# Editing an antibody Fv against a PadR regulator

The Fv covered a mostly helical surface of its target, a PadR N-terminal domain-containing transcription regulator, and reached onto the neighbouring strands and loops. Nothing was measured in a lab: every structure and outcome here was computed.

Target sequence: MSIQVSSELLDGMVLALLKREDMYGYIITNRIAESVSISVSTMYPVLRRLTTAGLLETYDKPFQGRNRRYYRITVAGRMKLVEILKDWEQYKISLDEILYPKNEKHHTREGVK

Starting Fv: VH: QVQLVQSGAEVKKPGSSVKVSCKASGYTFTDYAIHWVRQAPGQGLEWIGYIVIGYDDIEYNQKFKDKATITADESTNTAYMELSSLRSEDTAVYYCARSIRGFRYWGQGTLVTVSS VL: DIQMTQSPSTLSASVGDRVTITCSASSSISYIHWYQQKPGKAPKLLIYTTSNLASGVPARFSGSGSGTEFTLTISSLQPDDFATYYCHQTWELPFTFGQGTKVEVK

Predicted starting complex, target first:
């Protein structure tokens, strides 16, 4: 069983990949889908939505006699990524407190249970 | 159960063309790309290209861009690869395969023999 | 293009042997896949994403590696394991396979 990825985290993963370099749709999809359980039919609407929201832009680059559509993160996309990373950090801390409980050091030592 | 069933073996003359089919079942056809891979007799595997079904996203290995044309028909859940201007060195087994997380499902292969 | 080079090209082994096949990438990549192929059959996925065992694959198969060097290990070779093995990268287009390693009876 795998942990599902929220829509906001999926947006963040796309933006983070594209912060490093421009990519075309299938490579973005392939890299994310190899890490988390999603389909191409999930990813292509995400790319479209982020583009429509102005967080990504596209351009065509000649390749093998055809134009290949590349995605590029925008300034608005970089700002959104900062937001997502901040929210993720808070979420990680909160979730880890629940998933990995640890004893605070006190005057009374908790014994082995 | 995921299945990819390919069309039968073909014997072709040089200069002709051939269209190999790959019928998918057991999953939603538009959820995954279909890839094409070739294996010449006694040789290794070569990736030809892919199609992302329903999104008009098709890419080719540069080696095959003037040789292969990849298409699909959503109404029949079938992917196709057409090979043009056949030569003897195009003799090979041609496989379709489905991603993700490696090529998990493969067709049985279609032998295309090009001889005079 | 990322070239994948397997070593050795041919390996003679006996049932019970520990077999190791290596795969080198021409540039750093995050993961690879391994396939087994027997004559006249389609390749079969063994290991995906470097170290994950595909469904129905015996536990004697394992994978490891990172960057440019990856390995497939068979802990105790069985008669069913005489076959050709391919590594495969799907990190960057064009996707590329190693040239194959034939494991044959000593």
């Amino acid at each position: 069983m795998s942990i599902q990825v929220s829509s906001e985290l999926l947006d963040g993963m796309v933006l983070a990949l594209l912060k490093r370099e421009d990519m075309y749709g299938y490579i973005i999809t392939n890299r994310i889908a190899e890490s988390v359980s999603i389909s191409v039919s999930t990813m292509y609407p995400v790319l479209r939505r982020l583009t429509t929201a102005g967080l990504l832009e596209t351009y065509d680059k000649p390749f093998q006699g055809r134009n290949r559509r590349y995605y590029r993160i925008t300034v608005a996309g970089r700002m959104k990524l900062v937001e997502i990373l901040k929210d993720w950090e808070q979420y990680k801390i909160s979730l880890d407190e629940i998933l990995y409980p640890k004893n605070e050091k006190h005057h009374t030592r908790e014994g082995v249970k | 159960q995921v299945q990819l069933v390919q069309s039968g073996a073909e014997v072709k003359k040089p200069g002709s063309s051939v269209k190999v089919s790959c019928k998918a079942s057991g999953y939603t056809f538009t959820d995954y790309a279909i890839h094409w891979v070739r294996q010449a007799p006694g040789q290794g595997l070569e990736w030809i290209g892919y199609i992302v079904i329903g999104y008009d996203d098709i890419e080719y290995n540069q080696k095959f861009k003037d040789k292969a044309t990849i298409t699909a028909d959503e109404s029949t859940n079938t992917a196709y690869m057409e090979l043009s201007s056949l030569r003897s060195e195009d003799t090979a087994v041609y496989y379709c395969a489905r991603s993700i997380r490696g090529f998990r499902y493969w067709g049985q292969g279609t032998l295309v023999t090009v001889s005079s | 293009d990322i070239q994948m080079t397997q070593s050795p090209s041919t390996l003679s082994a006996s049932v019970g042997d520990r077999v190791t096949i290596t795969c080198s990438a021409s540039s750093s990549i995050s993961y690879i896949h391994w396939y087994q192929q027997k004559p006249g059959k389609a390749p079969k996925l063994l290991i995906y994403t470097t170290s994950n065992l595909a469904s129905g694959v015996p536990a004697r198969f394992s994978g490891s590696g990172s960057g440019t060097e990856f390995t497939l290990t068979i802990s105790s070779l069985q008669p069913d394991d005489f076959a050709t093995y391919y590594c495969h990268q799907t990190w960057e287009l064009p996707f590329t396979f190693g040239q194959g390693t034939k494991v044959e009876v000593k």

Numbering is sequential along each chain, and binder residues are marked heavy or light. In the starting model, side chains from both chains surrounded target Y26. Both CDR3 loops met the helix carrying target N30, R31 and E34, while CDR-H2 stretched from target Y44 to R68.

## Step 1: heavy Y32R

For binding to the target, heavy Y32R was predicted to be detrimental. The CDR-H1 tyrosine had rested against target S39, and the arginine variant could not be placed reliably. A flexible, charged side chain may have been a poor substitute for the ring. The starting design remained the current lead.

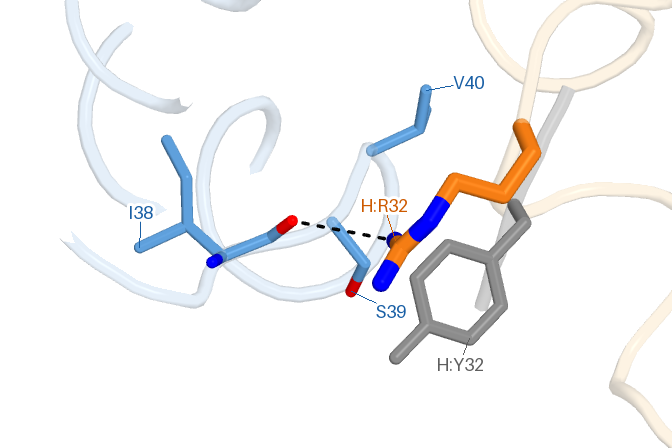
Heavy Y32R, with the old side chain in gray, the new one in orange, and target I38, S39 and V40 in blue. These views use one predicted model apiece and draw its polar contacts as dashes; the text counts only contacts that most of the models share.

## Step 2: heavy S99N

According to the model, heavy S99N likely enhanced binding. Serine in CDR-H3 had hydrogen-bonded to target Y26. Asparagine kept that bond and added one to target N30, suggesting that the longer amide could bridge the two. This variant became the current lead.

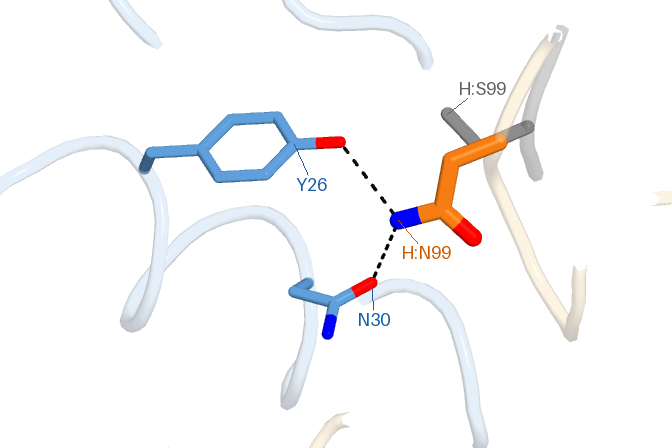
Heavy S99N beside target Y26 and N30.

## Step 3: heavy N99G, heavy I100G, light E92D

The variant with heavy N99G, heavy I100G and light E92D was predicted to bind more weakly than the current lead. The CDR-H3 glycines gave up hydrogen bonds to target Y26 and N30 and packing against target A33. The CDR-L3 aspartate gained a salt bridge to target R31, and light-chain bonds to target E34 rearranged. Stripping CDR-H3 plausibly outweighed the gains, though no edit was isolated. None was kept.

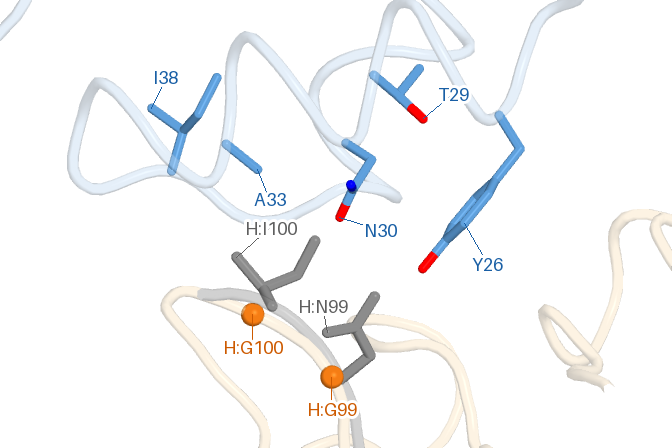
Heavy N99G and I100G near target Y26, N30 and A33.

## Step 4: heavy Y50D, heavy R101T, light F95W

Following heavy Y50D, heavy R101T and light F95W, the modelled complex was far less stable. Heavy Y50 and light F95 had both pressed against target Y26, while heavy R101 had bonded to the backbone of target A33 and lain along E34. No dependable pose emerged, leaving the cause unresolved, and the set was dropped.

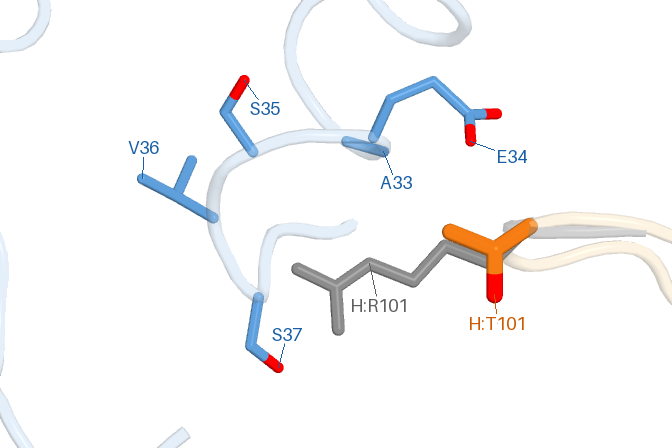
Heavy R101T laid onto the earlier design's pose, near target A33, E34 and V36.

## Step 5: heavy R101Y

With heavy R101Y, predicted affinity fell sharply. The variant's placement was again uncertain. A rigid ring probably could not follow target E34 and reach the A33 backbone as the CDR-H3 arginine had, and it also removed a positive charge beside the glutamate. Arginine stayed.

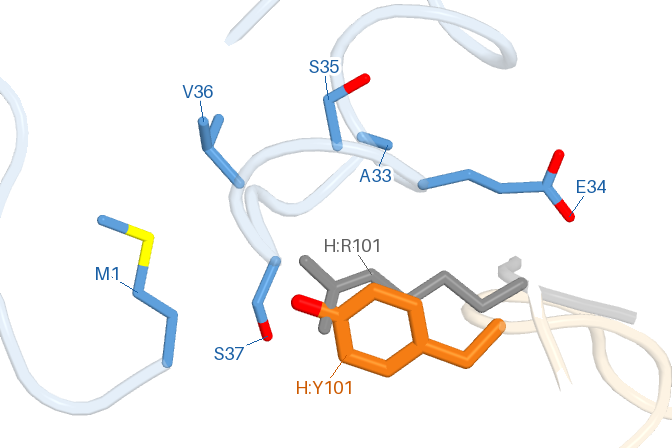
Heavy R101Y with target A33, E34, S35 and V36.

## Step 6: heavy A33D

Heavy A33D was computed to be strongly beneficial for binding. Alanine in CDR-H1 had simply touched target Y26, whereas aspartate both touched it and hydrogen-bonded to it. A carboxylate is a good acceptor for a tyrosine hydroxyl, which may explain the gain. Light L93 also came against target Y26 as heavy H35 lost its packing there, and heavy E59 met target F63. The edit was carried forward.

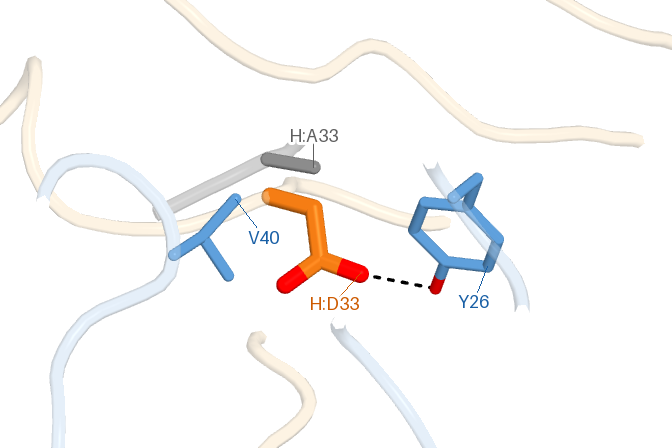
Heavy A33D beside target Y26 and V40.

## Step 7: heavy I53P

From what the model said, heavy I53P likely had no effect on binding. Neither residue at this CDR-H2 position made a lasting contact with the target, so there was apparently little to gain or lose. Isoleucine was retained.

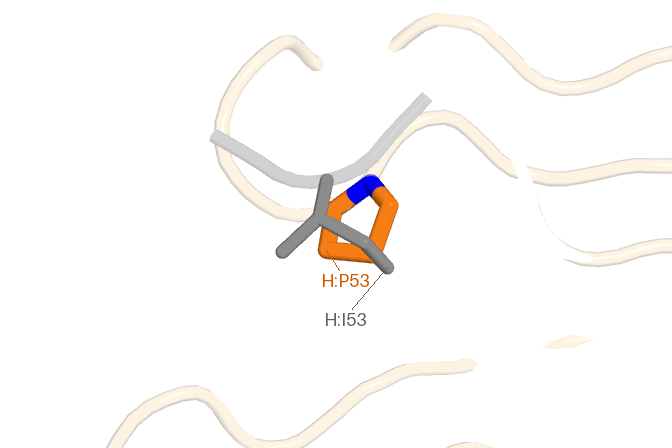
Heavy I53P, with no target residue close enough to draw.

## Step 8: heavy I58T

The heavy I58T variant and the current lead were predicted to bind about equally. In CDR-H2, isoleucine's packing against target R66 gave way to a threonine hydrogen bond with the same residue. It looked like an even trade and was not adopted.

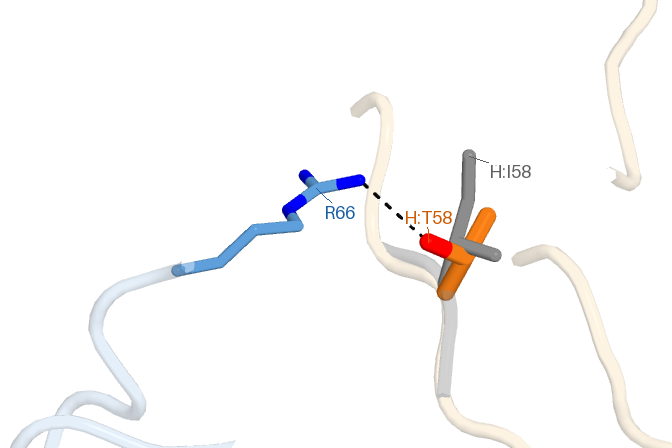
Heavy I58T next to target R66.

## Step 9: heavy Y55D, light Y31F, light S51K

After heavy Y55D, light Y31F and light S51K, the complex was predicted to be less stable. Heavy Y55 had covered target S41 and Y44, but aspartate reached only Y44, and heavy E59 lost its packing against target R68. Light F31 still leaned on target E34, while light position 51 stayed out of contact. Losing the CDR-H2 ring was a plausible but unproven cause. All three edits were discarded.

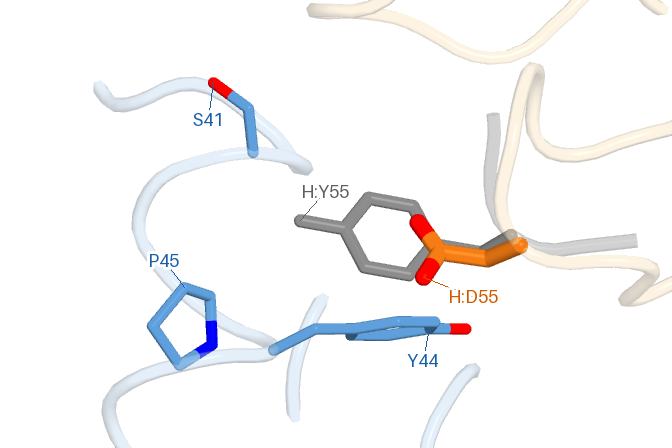
Heavy Y55D near target S41, Y44 and P45.

## Step 10: heavy T30S, I34M and N99G

With heavy T30S, I34M and N99G, computed affinity dropped steeply. The two CDR-H1 positions had made little or no contact, whereas heavy N99 had bonded to target Y26 and N30. Suspicion fell on the glycine, shared with step 3, but the edits were not separated and there was no trustworthy pose to inspect. The current lead stood.

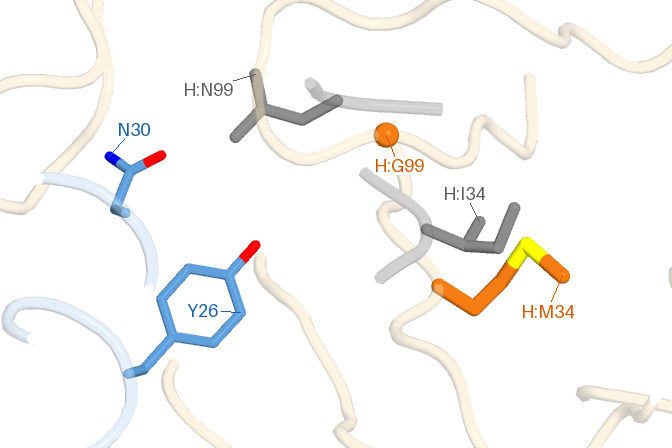
Heavy N99G and I34M with target Y26 and N30.

## Step 11: heavy V52W

For predicted binding, heavy V52W was severely detrimental. The CDR-H2 valine had sat against target Y26 and V40, and tryptophan reached target T29 and Y44 as well. However, light L93 lost its packing against target Y26, as did heavy E59 against target R68. The bulky indole may have nudged the partners out of register, and valine was kept.

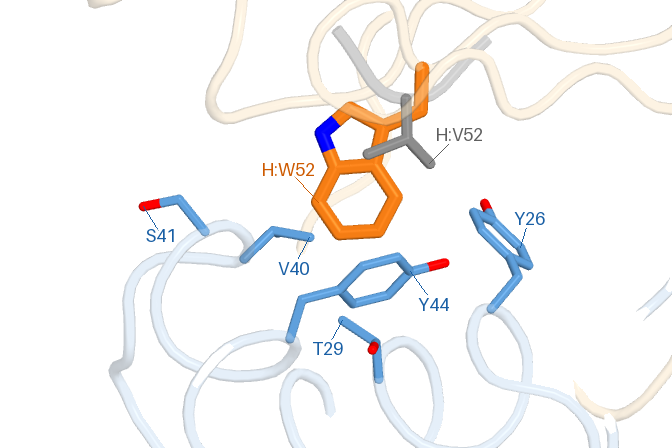
Heavy V52W among target Y26, T29, V40 and Y44.

## Step 12: heavy I100P, light Y31F, light T50V

The model indicated that heavy I100P, light Y31F and light T50V together likely enhanced binding. Isoleucine had only grazed target A33 and I38, while proline settled against A33, E34 and V40. Light F31 added target R31 to its E34 contact, and light V50 in CDR-L2 made no steady contact.

Target E34 gained hydrogen bonds from the heavy R101 backbone, light H33 and light T90, losing one from light T49. A closer fit around this helix may explain the improvement, though no single edit could be credited. All three entered the current lead.

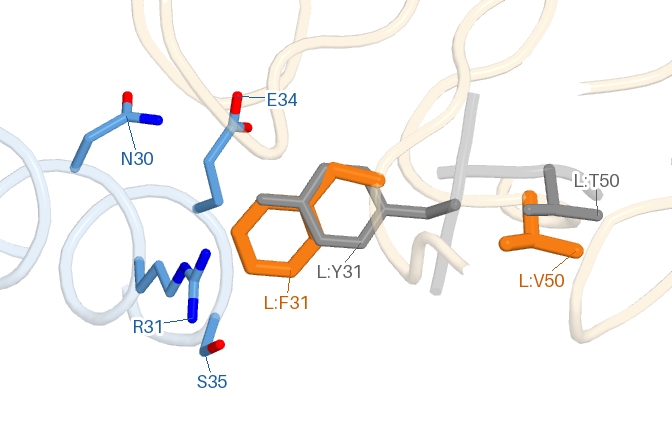
Light Y31F and T50V near target N30, R31, E34 and S35.

## Step 13: heavy T30S

Set against the current lead, the heavy T30S variant was expected to bind much the same. Threonine and serine alike only brushed target S41, suggesting that this edit had contributed little to the loss in step 10. It was left out.

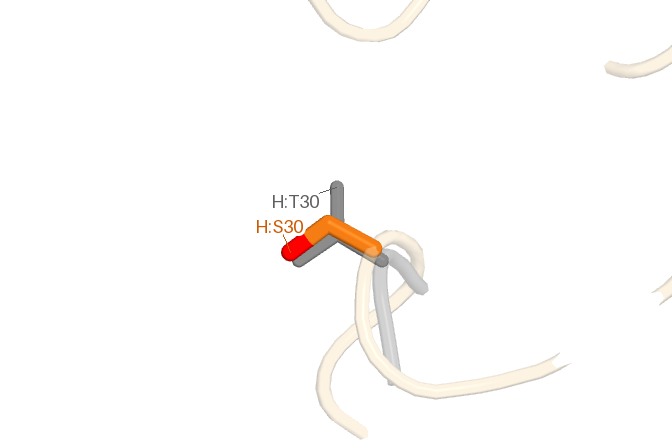
Heavy T30S, with no target residue near enough to show.

## Step 14: heavy P100Q

Following heavy P100Q, the modelled complex was about equally stable. Glutamine lost proline's packing against target A33, E34 and V40. Heavy N99 also released target N30, and target E34 exchanged its bonds with the heavy R101 backbone and light T90 for one with light T49. The contacts did not explain why this cost so little. Proline stayed.

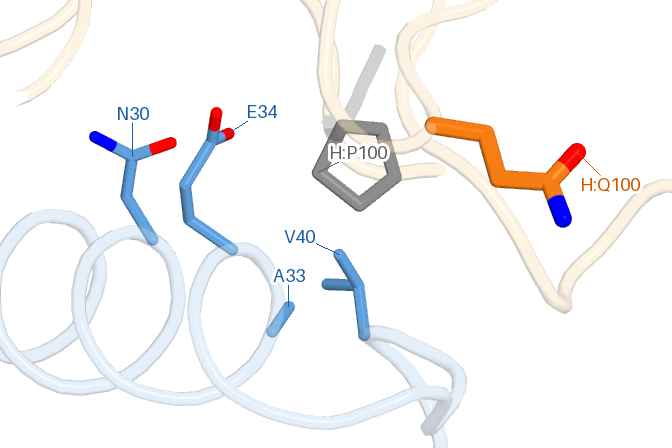
Heavy P100Q with target N30, A33, E34 and V40.

## Step 15: heavy G54S

With heavy G54S, predicted affinity stayed roughly where it was. Glycine in CDR-H2 had made no steady contact, and serine merely skimmed target S41, probably too lightly to matter. The edit was not retained.

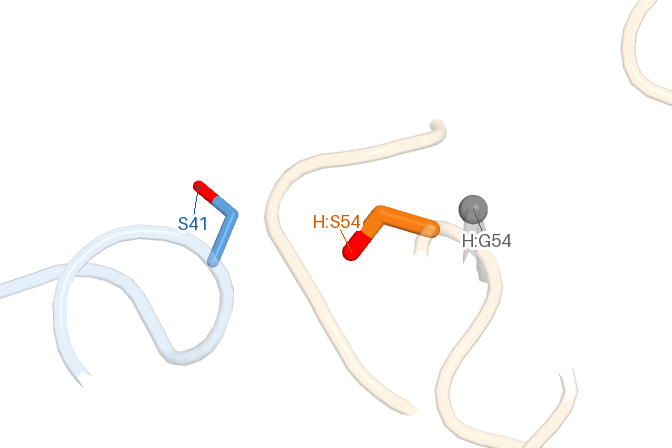
Heavy G54S beside target S41.

## Step 16: heavy E59K

Heavy E59K was predicted to be detrimental to binding. The CDR-H2 glutamate had lain against target F63 and R68, forming a salt bridge with the arginine. Lysine kept only the R68 packing. Replacing an ion pair with neighbouring positive charges probably outweighed gains elsewhere, such as heavy K65 meeting target Q64. Glutamate remained.

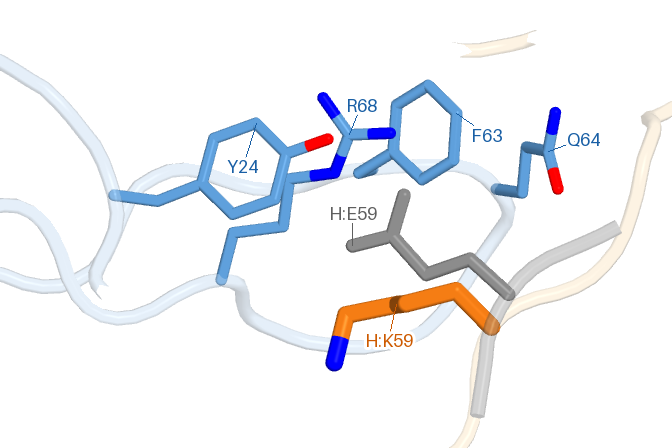
Heavy E59K near target F63, Q64 and R68.

## Step 17: heavy Y55W

By the model's account, heavy Y55W likely left binding unchanged. Tryptophan preserved tyrosine's contacts with target S41 and Y44 and extended to P45, while contacts around target E34 reshuffled. Either aromatic side chain seemed adequate for this patch, and tyrosine was kept.

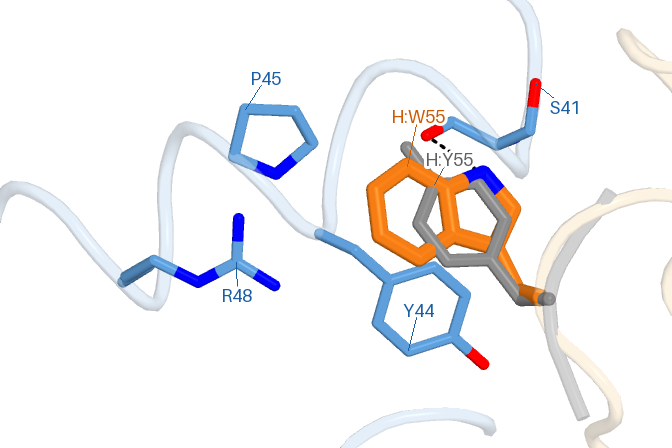
Heavy Y55W against target S41, Y44 and P45.

## The final design

The best design carried heavy A33D, S99N and I100P with light Y31F and T50V. It was predicted to bind far better than the start, with a confidently modelled interface.

Final Fv: VH: QVQLVQSGAEVKKPGSSVKVSCKASGYTFTDYDIHWVRQAPGQGLEWIGYIVIGYDDIEYNQKFKDKATITADESTNTAYMELSSLRSEDTAVYYCARNPRGFRYWGQGTLVTVSS VL: DIQMTQSPSTLSASVGDRVTITCSASSSISFIHWYQQKPGKAPKLLIYTVSNLASGVPARFSGSGSGTEFTLTISSLQPDDFATYYCHQTWELPFTFGQGTKVEVK

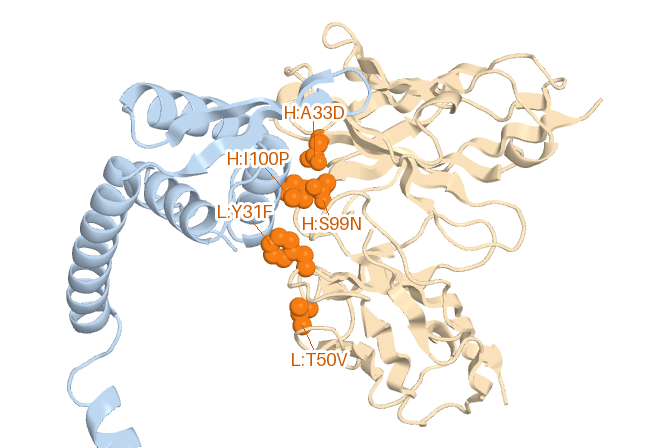
The final complex, with the target in pale blue, the binder in pale orange and side chains differing from the start as orange spheres.

## What this target wanted from a binder

The predictions favored short polar side chains around target Y26 and N30, above all aspartate at heavy 33, along with asparagine at heavy 99. In the final model, heavy D33 and H35 hydrogen-bonded to target Y26, while heavy N99 held target N30. Heavy Y50, heavy V52, light L93 and light F95 supplied the nonpolar surroundings for the tyrosine.

Near target E34, the favored arrangement combined arginine at heavy 101, a ring at light 31, and hydrogen bonds from light H33 and T90. Target R68 was better matched by an acid at heavy 59, and target S41 and Y44 apparently by an aromatic at heavy 55. Heavy positions 30, 53, 54, 58 and 100 tolerated the single edits tried.

The predictions argued against a bulky side chain at heavy 52, arginine at heavy 32, lysine at heavy 59 and tyrosine at heavy 101. Glycine at heavy 99 also looked worth avoiding, although it was tested only alongside other edits.